User: The target is an acyltransferase from Micrococcales: MHVLAGLQLSGHADVVLGEGVFVNVDCFIDAQADVTIGDHVSLGDHVRLISSTHRDGSSRKRAGALTGRPVSIGSGTWIGSGTTVLPGVNVGAGCVIAAGSMVTEDCEPDSLYAGVPARLKRRLT

The starting minibinder is: SLDFPAKYMNILLKLIRLNQSGKASKKDVKKAIKKYQKQVRNSKDAKTKDAKSFLKVLKKFKRLVSKGKIVTVDDFQ

Predicted starting complex, target first:
Amino acid sequence: MHVLAGLQLSGHADVVLGEGVFVNVDCFIDAQADVTIGDHVSLGDHVRLISSTHRDGSSRKRAGALTGRPVSIGSGTWIGSGTTVLPGVNVGAGCVIAAGSMVTEDCEPDSLYAGVPARLKRRLT
Amino acid sequence: SLDFPAKYMNILLKLIRLNQSGKASKKDVKKAIKKYQKQVRNSKDAKTKDAKSFLKVLKKFKRLVSKGKIVTVDDFQ
Repeated sequence: MHVLAGLQLSGHADVVLGEGVFVNVDCFIDAQADVTIGDHVSLGDHVRLISSTHRDGSSRKRAGALTGRPVSIGSGTWIGSGTTVLPGVNVGAGCVIAAGSMVTEDCEPDSLYAGVPARLKRRLT
Repeated sequence: SLDFPAKYMNILLKLIRLNQSGKASKKDVKKAIKKYQKQVRNSKDAKTKDAKSFLKVLKKFKRLVSKGKIVTVDDFQ
């Protein structure tokens, strides 16, 4: 497992990285709930994996009680530079997530996702 | 860059988060470091280059904690 400079961590839940994971510069992993990264995952620079959120609050304070939803990245996935993965998302194995994506929903395995919000672009072989 | 087997890297990241939490005293963090040092020394892999290098990382971590530093991955780059 190879980790470049600037990795920031938060939260107290489990963070487990698999064998052969590559973490590029200035990534952020927020573990209010568990964050699990499979074997041979590559994170581009400035990737953010976010497990913390808030329950909906009133107009007096929209950020209600702090809560966590776990994040998982399936083995072999490549997450492009500057991508944010939101709380509760499971990215399948063998995915490519294009740079600058906002991943708001689960990603099917062996697939290319891109955009804000990220959408399925094509299947990979 | 920092390059270790996942088992050692995951220990390091756990210790970093414990130190950052503000909920663990310096004594508690050092106790955790000593526990992992013992675990690595007693493992089947204790004589490997990676294990010996990781024990040096844990020794440095303990020194930084004694100085009152909030330890990050960058302290080992």

Where do they meet?

Model: The binder's opening strand pairs with target Met1 and Val3. Its first helix covers a hydrophobic patch including target Leu9 and Leu17, and its tail lies along target Val3 to Leu7. All structures and binding outcomes here come from a predictive model, not from measurement.

User: What does p.Asp3Asn do in the binder?

Model: Predicted binding is about the same, so the starting design stays. Either side chain rests against target His2, suggesting that this strand position needs no charge.

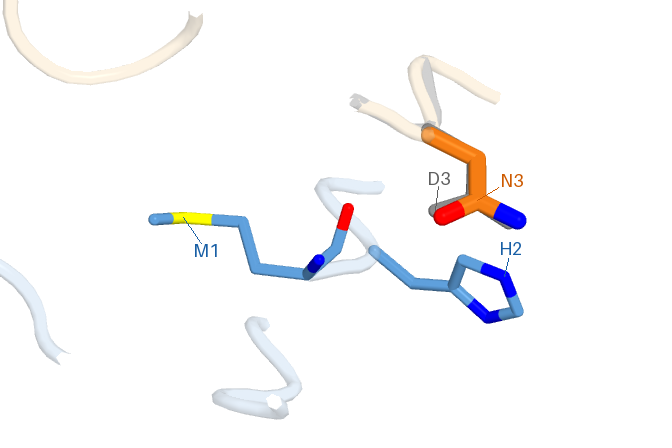
The p.Asp3Asn change beside target Met1 and His2, with the old side chain gray, the new one orange and target residues blue. Throughout, dashed lines are the polar contacts of just the one model drawn; the text follows the consensus of the predictions, so the two can differ.

User: And p.Leu2Glu?

Model: It is predicted to weaken binding. Leucine's backbone pairs with target Val3, whereas glutamate only grazes target His2. Binder Ser1 and Gln77 also lose hydrogen bonds to target His2 and Leu4, respectively.

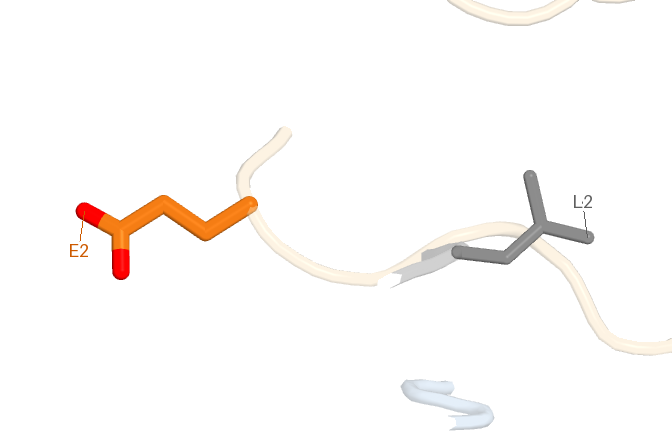
The p.Leu2Glu change, with the old binder overlaid on the new pose.

User: What about p.Leu13Phe, in the first helix?

Model: This design is superior by the score and becomes the best design so far. The ring keeps leucine's contacts with target Leu9 and Leu17 and adds Met1 and Leu7, probably filling the hydrophobic patch more fully. Binder Asn10 also gains contact with target Val16.

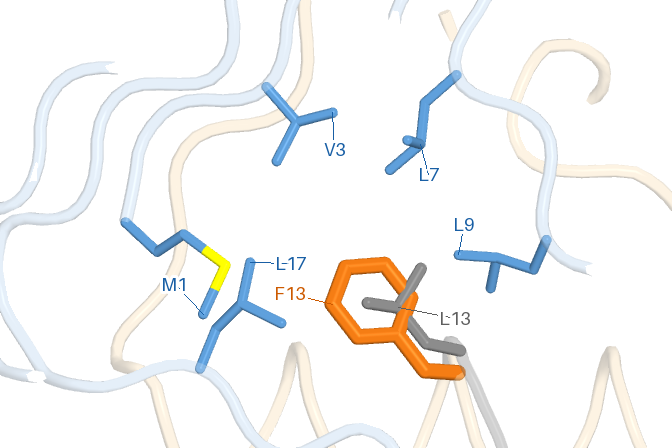
The p.Leu13Phe change among target Met1, Val3, Leu7, Leu9 and Leu17.

User: With Phe13 kept, how does p.Ala6Pro fare?

Model: It is far less likely to bind, by the model. Proline touches target Met1, Gly18 and Glu19 but loses alanine's backbone hydrogen bond to Glu19, plausibly because it has no amide hydrogen.

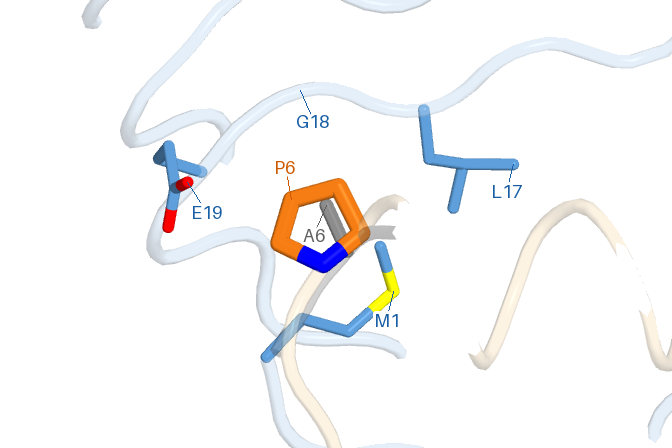
The p.Ala6Pro change near target Met1, Leu17, Gly18 and Glu19.

User: And p.Asp74Leu, in the tail?

Model: Predicted binding weakens sharply. Aspartate hydrogen-bonds to the backbone of target Gly6, while leucine merely leans against it, perhaps leaving a polar group unsatisfied.

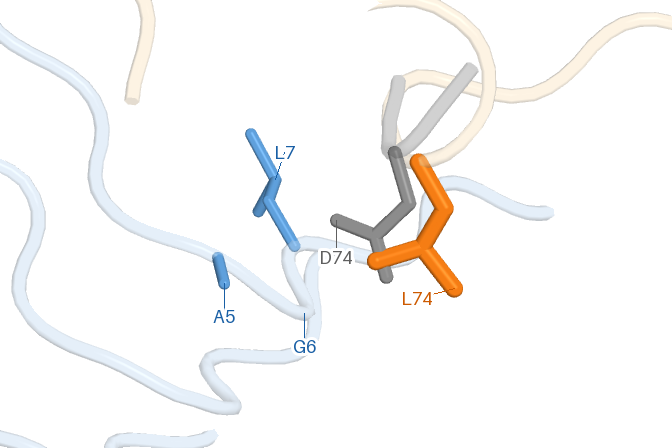
The p.Asp74Leu change beside target Ala5, Gly6 and Leu7.

User: What happens with p.Ser1Ala?

Model: The design is about level by the score, and Ser1 stays. Alanine gives up serine's hydrogen bond to target His2 and only brushes Val3 and Leu4, so that bond seems dispensable.

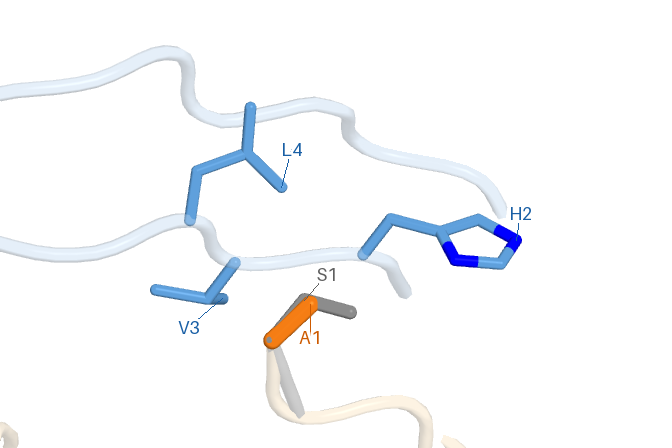
The p.Ser1Ala change near target His2, Val3 and Leu4.

User: How about p.Asn10Pro?

Model: It is predicted to weaken binding greatly. Asparagine touches target Val16 and hydrogen-bonds to the backbone of target Leu17. Proline does neither, just skimming target Val15, and may distort the helix. A new salt bridge from binder Lys14 to target Asp14 apparently cannot compensate.

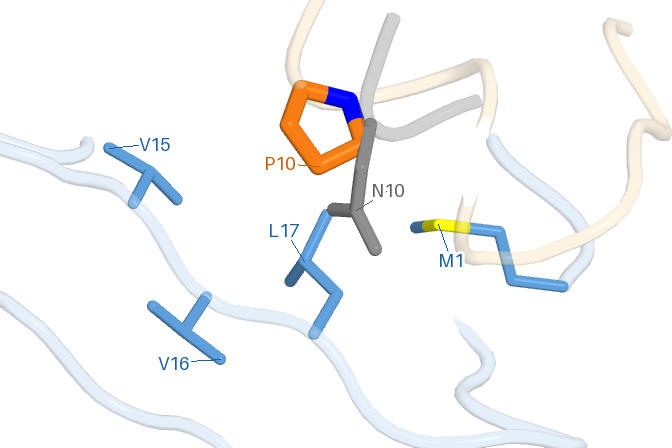
The p.Asn10Pro change with target Met1, Val15, Val16 and Leu17.

User: And p.Phe4Tyr?

Model: Modelled binding is essentially unchanged, so Phe4 remains. Both residues pair with target Met1 through the backbone, which the added hydroxyl leaves intact.

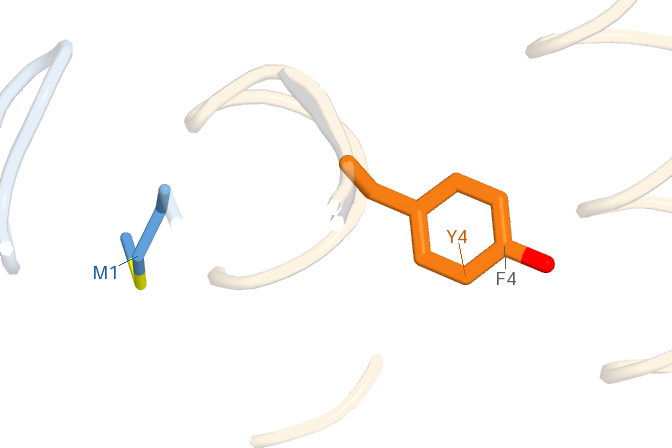
The p.Phe4Tyr change beside target Met1.

User: What does p.Ala6Met do?

Model: The design is far inferior by the score. Methionine lies against target Leu17, Gly18 and Glu19, but alanine's backbone bond to Glu19 disappears. Methionine does have an amide hydrogen, so bulk may be enough to disrupt this close approach.

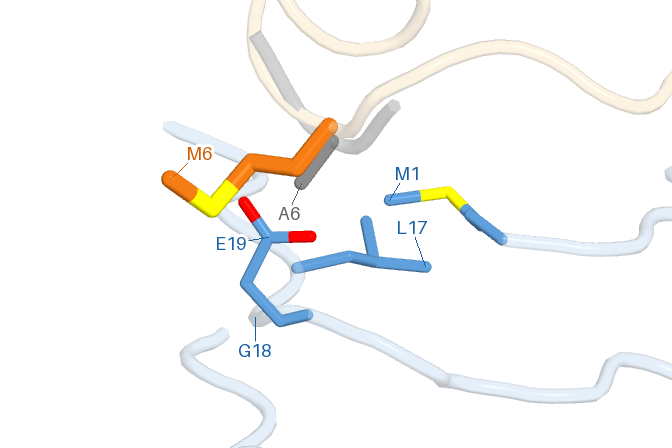
The p.Ala6Met change near target Met1, Leu17, Gly18 and Glu19.

User: What about p.Asp74Glu?

Model: Binding is less likely, by the model. Glutamate keeps both the charge and the hydrogen bond to target Gly6, so the contacts do not explain the decline.

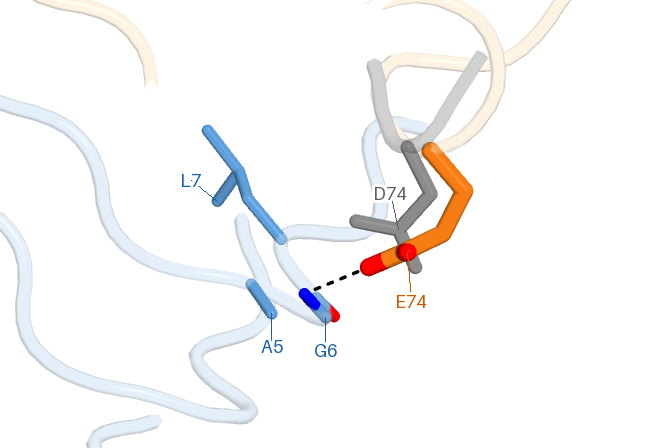
The p.Asp74Glu change beside target Ala5, Gly6 and Leu7.

User: And p.Met9Phe, in the first helix?

Model: Predicted binding is much weaker. Both side chains sit against target Met1 and Val3, leaving no explanation in the contacts. A rigid ring may fit less well than flexible methionine.

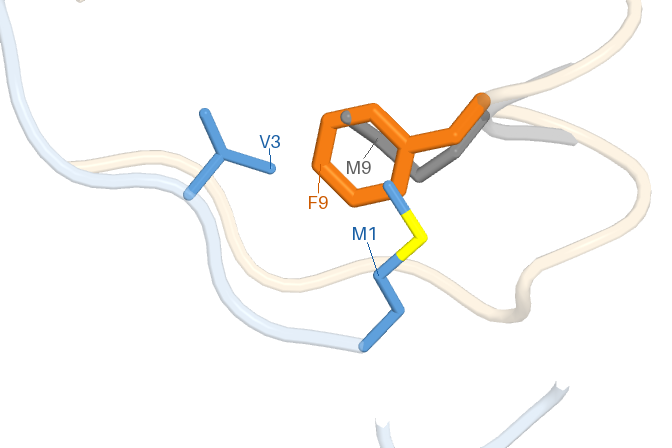
The p.Met9Phe change with target Met1 and Val3.

User: How does p.Ala6Arg fare?

Model: By the model, it is far less likely to bind. Arginine touches target Gly18 and forms a salt bridge with Glu19, yet loses the backbone bond to Glu19. Proline and methionine share that loss, suggesting that the bond outweighs added side-chain contact.

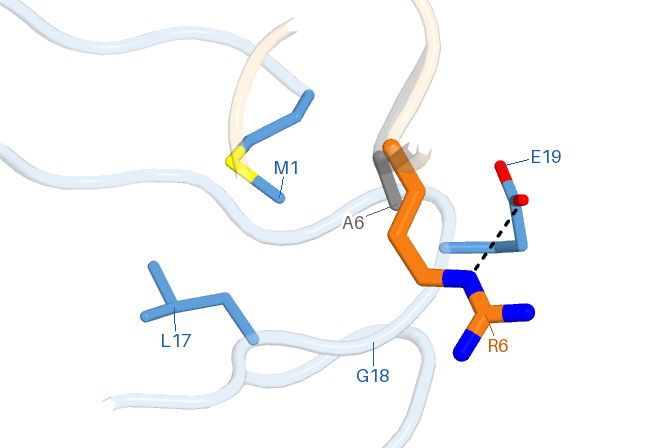
The p.Ala6Arg change near target Met1, Leu17, Gly18 and Glu19.

User: And p.Asp74Ser?

Model: This design is inferior by the score. Serine loses the bond to target Gly6 and finds no lasting contact, while binder Arg17 loses its bond to target His12 and binder Gln77 its contact with target Ala5. Given the leucine and glutamate results, aspartate seems to combine suitable reach and polarity.

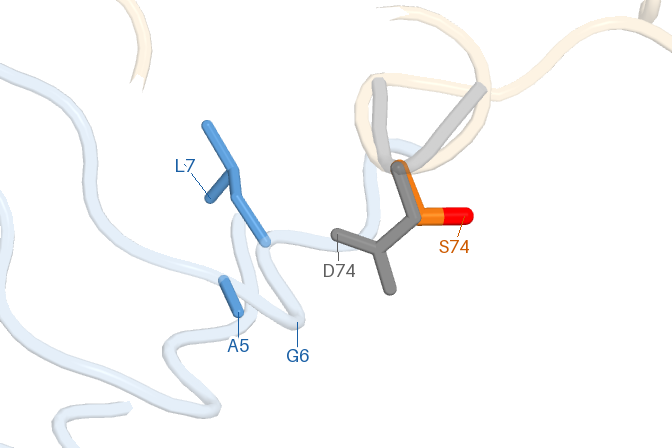
The p.Asp74Ser change beside target Ala5, Gly6 and Leu7.

User: What about its neighbor, with p.Val73Leu?

Model: Predicted binding holds about steady, and Val73 stays. Valine lightly brushes target Val3, Leu7 and Leu9, while leucine settles against Leu7 with no evident benefit.

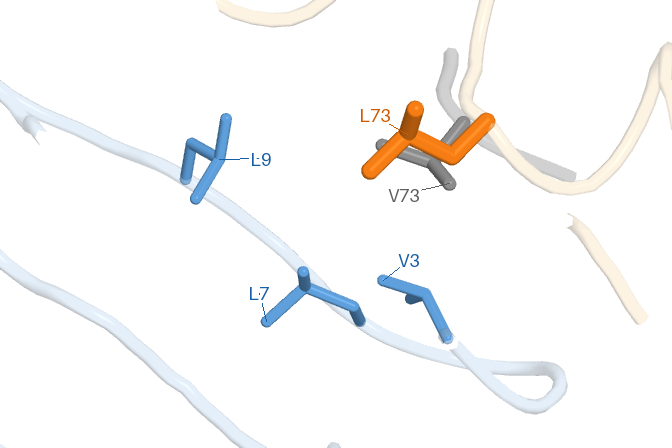
The p.Val73Leu change near target Val3, Leu7 and Leu9.

User: And p.Asp3Glu?

Model: It is about as likely to bind, by the model, and is not kept. Glutamate meets target His2 as aspartate and asparagine do, so a little extra length seems tolerated.

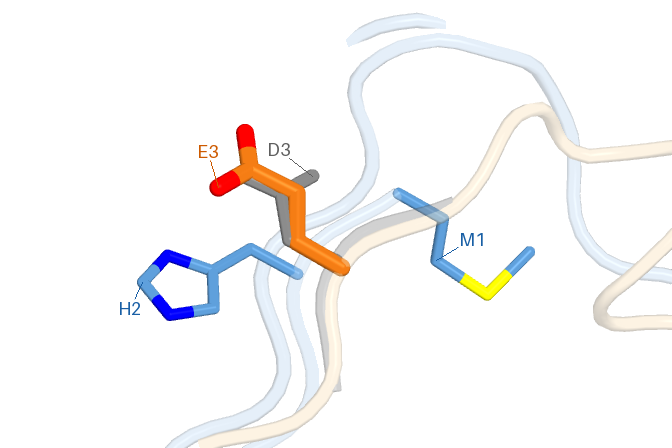
The p.Asp3Glu change beside target Met1 and His2.

User: What happens with p.Phe13Val?

Model: The change is predicted to weaken binding. Valine touches target Leu9 and Val15 but loses the ring's contacts with target Met1, Leu7 and Leu17. Like leucine, it probably covers less of the patch than phenylalanine does.

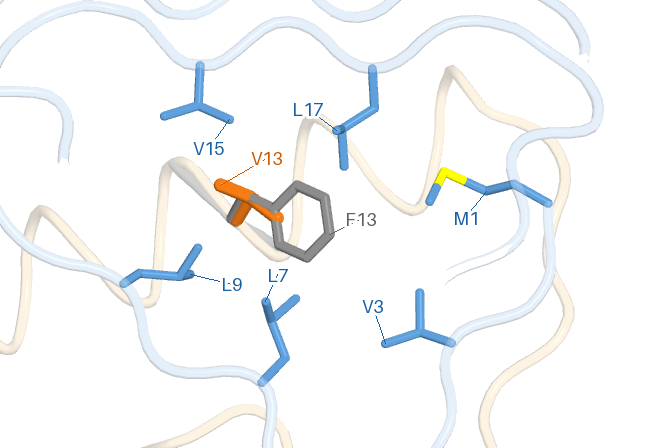
The p.Phe13Val change among target Met1, Val3, Leu7, Leu9, Val15 and Leu17.

User: How about p.Arg17Leu, a helical turn along?

Model: It is predicted to strengthen binding and joins Phe13 in the best design so far. Arginine touches target Leu9 and His12 and hydrogen-bonds to the backbone of Gly11, His12 and Ala13. Leucine instead nestles against target Leu9, Ser10 and Val15. Binder Ile16 now meets target Leu9 too, and binder Gln20 bonds to that residue's backbone. This closer fit around a hydrophobic residue may outweigh the lost bonds.

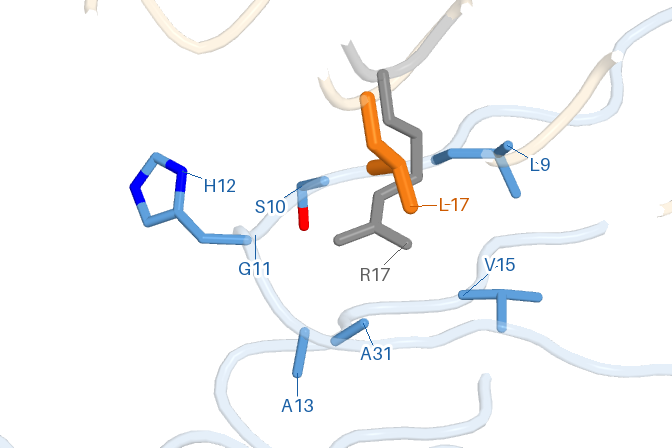
The p.Arg17Leu change near target Leu9 through Ala13, Val15 and Ala31.

User: On that design, what does p.Leu2Ser do?

Model: The result is inferior by the score. Backbone pairing with target Val3 survives, but binder Leu17 and Val73 lose touch with target Val15 and Leu7, respectively. As with glutamate here, binder Gln77 loses its bond to target Leu4, so leucine may help position the tail.

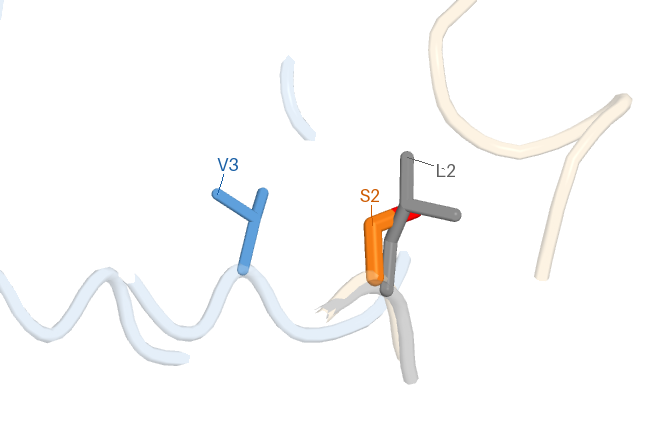
The p.Leu2Ser change beside target Val3.

User: Which design is best overall?

Model: The one carrying p.Leu13Phe/p.Arg17Leu, which is far superior to the start by the score and has a confidently predicted interface: SLDFPAKYMNILFKLILLNQSGKASKKDVKKAIKKYQKQVRNSKDAKTKDAKSFLKVLKKFKRLVSKGKIVTVDDFQ

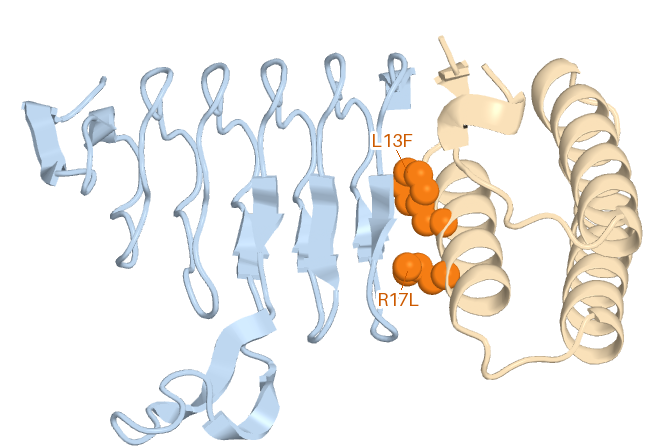
The final complex, with the target pale blue, the binder pale orange and the p.Leu13Phe/p.Arg17Leu side chains as orange spheres.

User: What does this target want from a binder?

Model: The predictions favor a hydrophobic helix face, with binder Phe13 spanning target Met1, Leu7, Leu9 and Leu17, binder Leu17 against target Leu9 and Val15, and flexible binder Met9 over target Met1 and Val3.

Around it, they favor hydrogen bonds involving backbone: binder Leu2 and Phe4 pairing with the target's first strand, small Ala6 bonding to target Glu19, Asn10 to target Leu17, and Asp74 to target Gly6. Binder Gln20 and Gln77 also bond to target backbone, though neither is varied.

Binder positions 1, 3, 4 and 73 tolerate conservative changes without gain. The predictions disfavor larger residues at 6, proline at 6 or 10, phenylalanine at 9, smaller side chains at 13, polar ones at 2, and longer, shorter or nonpolar substitutes for Asp74.